# Fitting a minibinder to a gamma-glutamyl-gamma-aminobutyrate hydrolase family protein

This site asks a binder to handle two kinds of chemistry at once. Its helices present small and nonpolar side chains among polar ones, while the neighboring loops set arginines close to aspartates. A partner must cover the first surface and accommodate the mixed charges of the second.

The target is a gamma-glutamyl-gamma-aminobutyrate hydrolase family protein from an Anaerolineae bacterium.

Target sequence: MPRPRIGITTSYKDHRQSVDTHYAQAIEAAGGLPLIVPIFETADAAAEFASLLDGLVITGGPGIVRGLIGTLPDDLEQVDPARDQNDTLIYAAVQDRPILGICYGMQFINAQAGGTLYADVQMQKPGSLIHSADRGGTTHPVRFDSDSHIAQIMGIPELETNTYHIQAVGTVGNRLKAVGFGPDGVIEVIESDDGRMIGVQFHPERMADRTRPLFQDFVNRCRHK

The starting design is a 92-residue helical minibinder: MKEVRELFERLSPESRKALGEALEEAKKEYEAAGEKANAFGFLSNLLFNYRDRAGARELTTVALIVADLMIAHNQGKLSAEEVIEALEELFE

Nothing here has been assayed: every structure and every effect on binding is a model's prediction.

At the start, binder helix 4 lies against the target's helices, helix 3 reaches mainly toward its loops, and helices 1 and 2 each supply a salt bridge. Each round makes one change to the parent sequence, meaning the best design up to that point.

## Round 1: M70R

The predicted outcome of M70R for engagement of the target is essentially no change. Met70, on binder helix 4, rests against the target's Thr88. Arginine keeps that contact and adds hydrogen bonds to both the side chain and backbone of the target's Gln112. Elsewhere, binder Phe40 meets Gln112 and binder Asn74 meets the target's Arg66. These extra contacts bring no clear advantage, perhaps because polar groups must give up water to make them. The parent sequence stays.

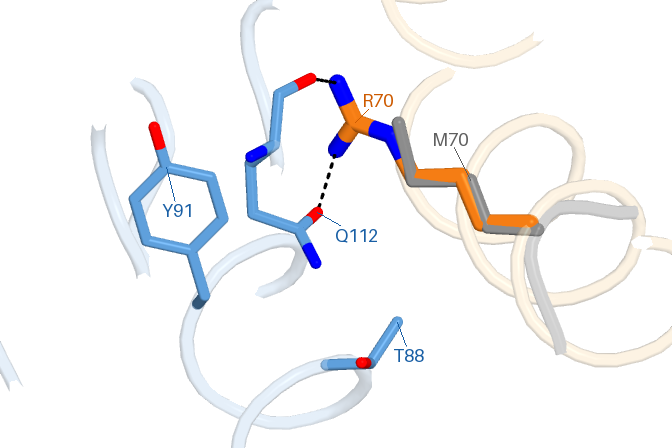
M70R beside target Thr88, Tyr91 and Gln112, with the old side chain in gray, the new one in orange and target residues in blue. These views use one predicted model apiece and draw its polar contacts as dashes; only those that persist from model to model count as bonds in the text.

## Round 2: I71V

In the model, I71V appears to compromise binding severely. Ile71, on binder helix 4, nestles against the target's Gln85, Thr88 and Leu89. Valine is just one carbon smaller, yet the variant has no reliable bound arrangement. Isoleucine's full reach may be needed to fill this patch, and it is retained.

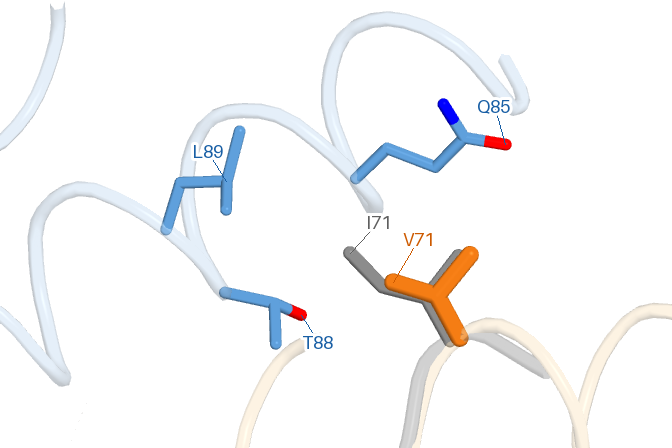
I71V superimposed on the parent's pose, near target Gln85, Thr88 and Leu89.

## Round 3: A67N

As far as predicted binding goes, A67N is strongly detrimental. Binder Ala67 sits one turn from Ile71, with its methyl group against the target's Thr88. With asparagine, the model cannot place the binder with confidence. A larger, polar side chain probably fits poorly where two helices approach so closely, so alanine stays.

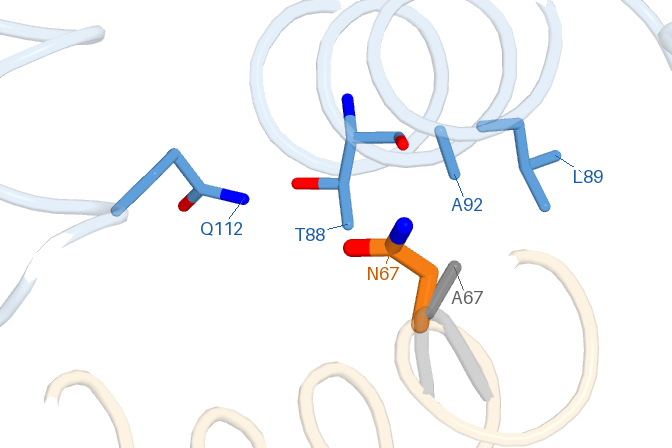
A67N overlaid on the parent's pose, with target Thr88, Leu89, Ala92 and Gln112.

## Round 4: R10Q

The modelled interface with R10Q is likely much weaker than that of the parent sequence. Arg10, on binder helix 1, forms a salt bridge with the target's Asp44, whereas neutral glutamine finds no lasting partner. Losing that attraction is a plausible cause, and the change is dropped.

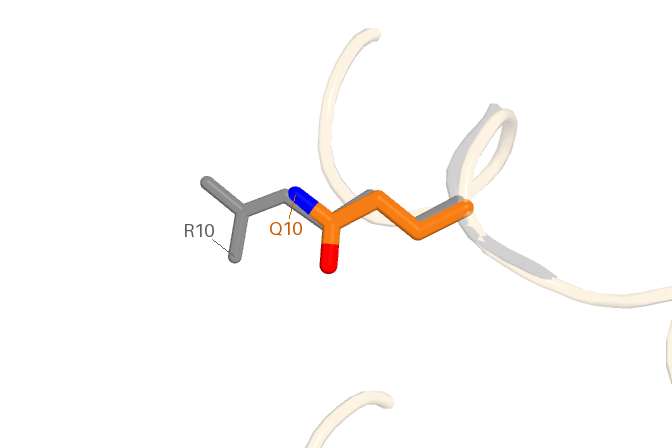
R10Q with the old binder overlaid on the new pose and no target residue near enough to draw.

## Round 5: A63Y

Taken alone, the A63Y variant may well bind less tightly than the parent sequence, by the model's estimate. Ala63, on binder helix 4, lies against the target's Ala92. Tyrosine keeps that contact and extends to the target's Gln95, but its ring may crowd a junction that suits a methyl group. Touching more of the target need not mean fitting it better, and alanine is kept.

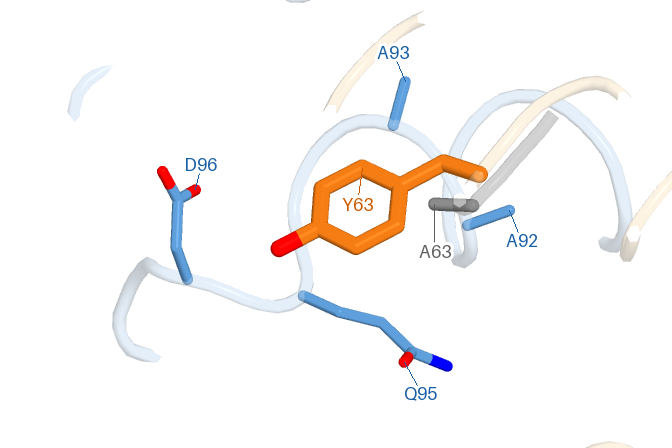
A63Y among target Ala92, Ala93, Gln95 and Asp96.

## Round 6: I71G

The computed outcome of I71G for target engagement is a large loss. Glycine removes the whole binder side chain that covers the target's Gln85, Thr88 and Leu89, and no dependable complex emerges. As with valine, lost packing is the likely reason, and glycine may also loosen the helix. Ile71 remains.

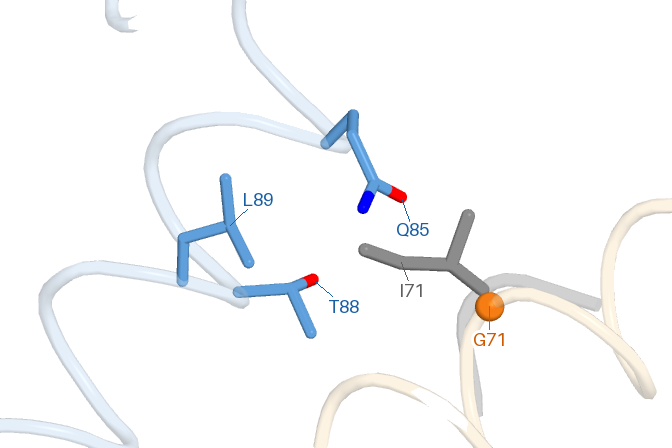
I71G facing target Gln85, Thr88 and Leu89.

## Round 7: F48K

F48K appears to undermine predicted binding badly. Phe48, on binder helix 3, lies against Arg175 in a target loop. With lysine, the binder's placement becomes uncertain. Setting a positive charge beside that arginine probably causes repulsion, and the change is not carried forward.

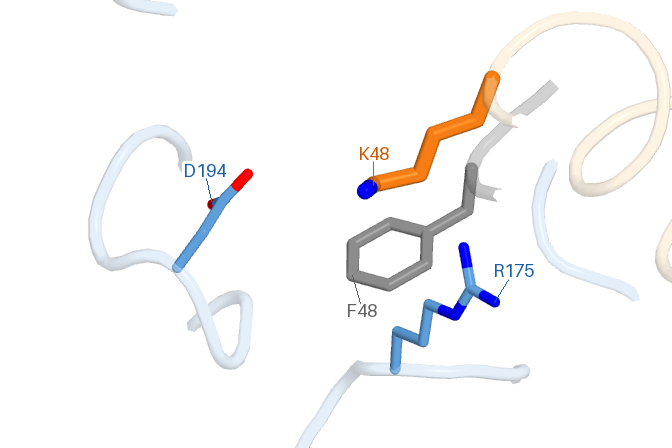
F48K near target Arg175 and Asp194.

## Round 8: S44K

For binding the target, S44K is predicted to be highly detrimental. The small Ser44, on binder helix 3, fits against the target's Ala113, while the lysine variant yields no trustworthy pose. A long, charged side chain may simply lack room here, though this change cannot separate size from charge. Serine stays.

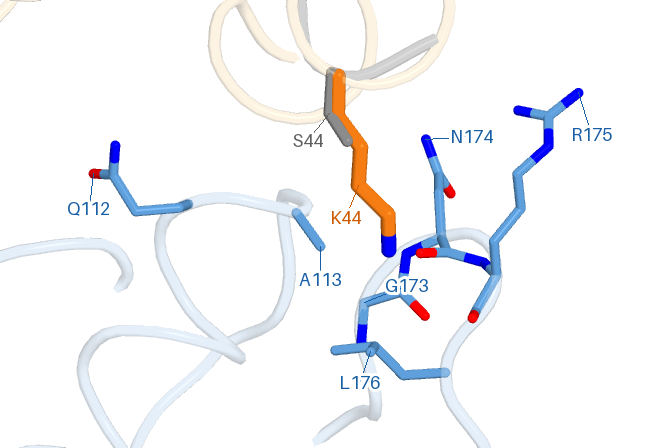
S44K superimposed on the parent's pose, with target Gln112, Ala113, Gly173, Asn174, Arg175 and Leu176.

## Round 9: A67D

The predicted interface for A67D is likely far poorer than that of the parent sequence. Aspartate replaces the binder methyl group that meets the target's Thr88, and the model settles on no convincing complex. Asparagine fares similarly without a charge, which suggests that bulk or polarity is enough to disturb this spot. Ala67 is retained.

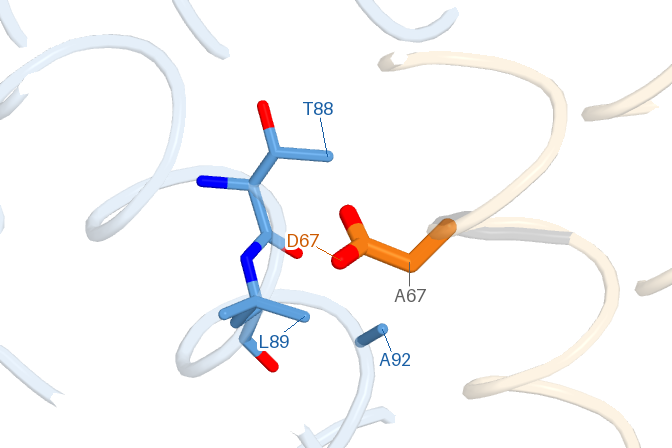
A67D overlaid on the parent's pose, beside target Thr88, Leu89 and Ala92.

## Round 10: I71T

On its own, I71T is expected to leave the binder holding far less tightly than the parent sequence. Threonine is branched like isoleucine, but shorter and polar, and a well-defined fit against the target's Gln85, Thr88 and Leu89 is no longer found. All three smaller replacements point to a need for nonpolar volume, so the binder keeps Ile71.

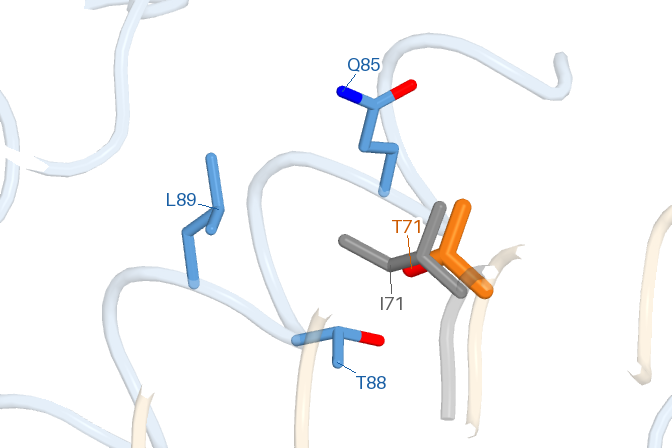
I71T next to target Gln85, Thr88 and Leu89.

## Round 11: E3R

The modelled outcome of E3R for engagement of the target is an improvement. Glu3, on binder helix 1, has no persistent contact, and arginine only grazes the target's Ala43. Meanwhile, the target's Arg175 gains a salt bridge to binder Asp52 and loses a hydrogen bond to binder Asn45. So light a touch at position 3 hardly explains the gain, though reversing the charge may suit the nearby target Asp44. E3R enters the parent sequence.

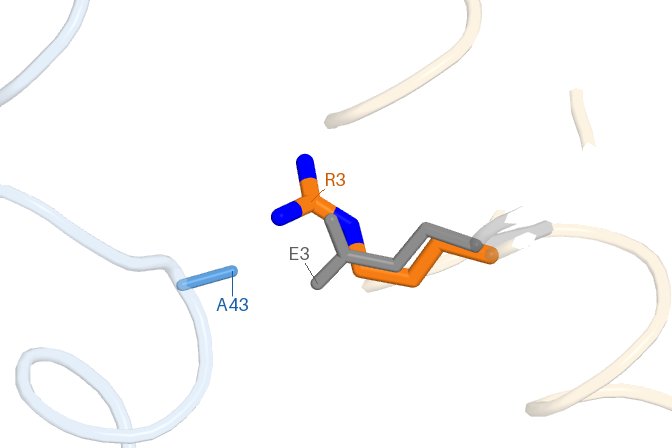
E3R beside target Ala43.

## Round 12: L47M

By the model's reckoning, L47M appears to be neutral. Leu47, on binder helix 3, leans on the target's Gln95, and methionine does the same. Either nonpolar side chain seems able to cover this loop residue, and leucine stays in the parent sequence.

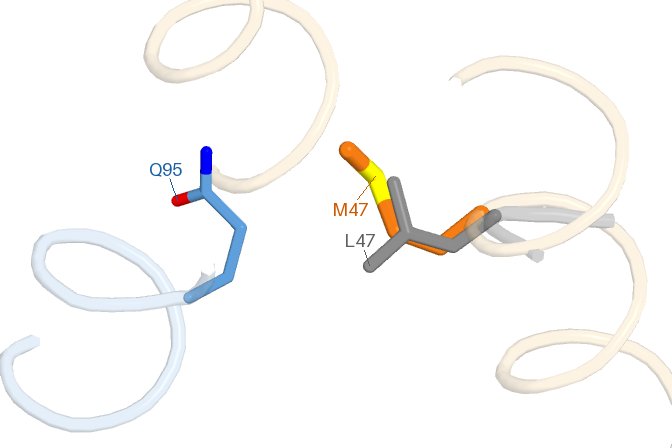
L47M against target Gln95.

## Round 13: M70K

Where predicted binding is concerned, M70K is beneficial. In the current parent, binder Met70 only brushes the target's Thr88 and Gln112, whereas lysine hydrogen-bonds to the side chain and backbone of Gln112. Binder Asn74 also gains a hydrogen bond to the target's Arg66, and binder Glu29 replaces Asp52 as the salt-bridge partner of the target's Arg175.

Arginine reaches the same Gln112 groups in round 1 without benefit, so those bonds cannot be the whole explanation. Lysine's smaller tip may fit better, but the two changes are also made in different parents. M70K is carried forward alongside E3R.

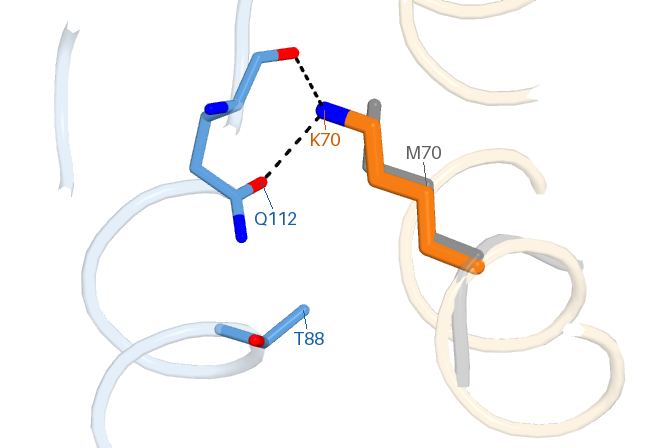
M70K with target Thr88 and Gln112.

## Round 14: F48N

The computed interface with F48N is likely better than that of the parent sequence. Asparagine, like phenylalanine, rests against the target's Arg175, but the surrounding contacts shift. Binder Arg51 gains a hydrogen bond to the backbone of the target's Gln95, binder Leu59 meets the target's Asp96, and binder Asp52 regains its salt bridge with Arg175. In exchange, binder Glu29 and Asn49 lose their bonds to Arg175, and binder Asn45 loses packing against the target's Asn174.

A smaller, uncharged side chain may let helix 3 settle more favorably against these loops. F48N joins the parent sequence.

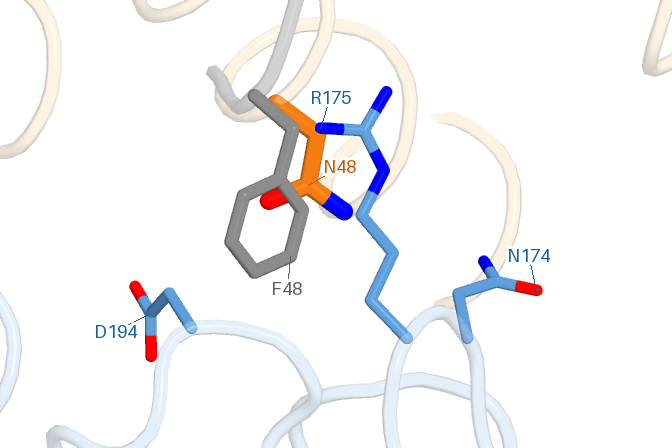
F48N near target Asn174, Arg175 and Asp194.

## Round 15: R51M

Taken by itself, the R51M variant is predicted to bind far more weakly than the parent sequence. Arg51, on binder helix 3, forms a salt bridge with the target's Asp194 and a hydrogen bond to the Gln95 backbone, despite lying near the target's positive Arg196. Methionine can supply neither bond, and no credible docking remains. The attractions presumably outweigh the repulsion, and arginine is kept.

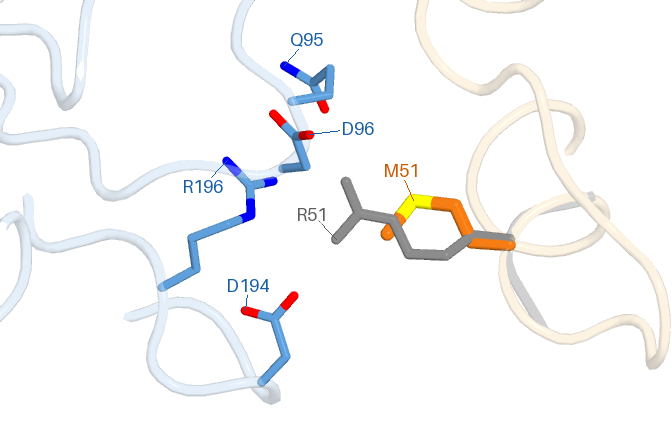
R51M superimposed on the parent's pose, with target Gln95, Asp96, Asp194 and Arg196.

## Round 16: N48K

The predicted outcome of N48K for target engagement is a heavy loss. Binder Lys48 still touches the target's Arg175, as asparagine does, but now brings like charges together. The Asp52 salt bridge to Arg175 disappears, as do binder Arg51's bond to the target's Gln95 backbone and binder Arg3's contact with the target's Ala43. Together with round 7, this supports repulsion as the cause, and Asn48 stays.

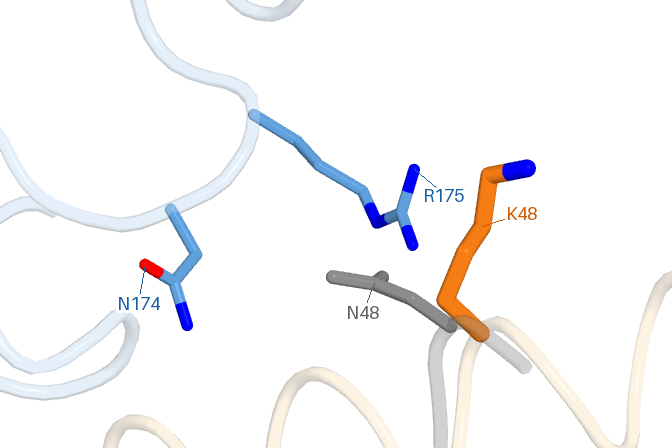
N48K beside target Asn174 and Arg175.

## What this target asks of a binder

The best design is the one from round 14, carrying E3R/F48N/M70K. Its interface is modelled with confidence, and its predicted binding is far better than that of the starting design.

Final sequence: MKRVRELFERLSPESRKALGEALEEAKKEYEAAGEKANAFGFLSNLLNNYRDRAGARELTTVALIVADLKIAHNQGKLSAEEVIEALEELFE

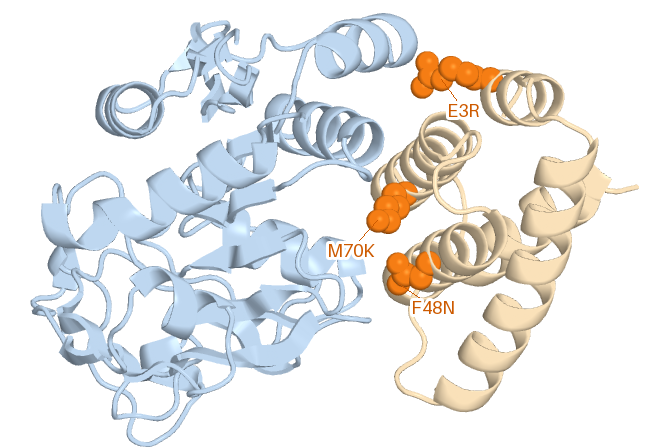
The whole final complex, with the target in pale blue, the binder in pale orange and side chains that differ from the start as orange spheres.

On binder helix 4, the predictions favor a close nonpolar fit: Ile71 against the target's Gln85, Thr88 and Leu89, with small alanines at 63 and 67 facing Ala92 and Thr88. Lysine at 70 suits the target's Gln112.

On binder helix 3, they favor a small Ser44 against the target's Ala113, and leucine or methionine at 47 against Gln95. Position 48, beside the target's Arg175, does best uncharged, with asparagine preferred to phenylalanine, while Arg51 links the target's Asp194 and Gln95 backbone. On helix 1, they favor arginine at 3 and at 10, although Arg10's salt bridge is not among the final contacts.

The changes to avoid, according to the predictions, are shrinking Ile71, putting larger side chains at 44, 63 or 67, removing the charge at 10 or 51, and placing lysine at 48 next to the target's Arg175.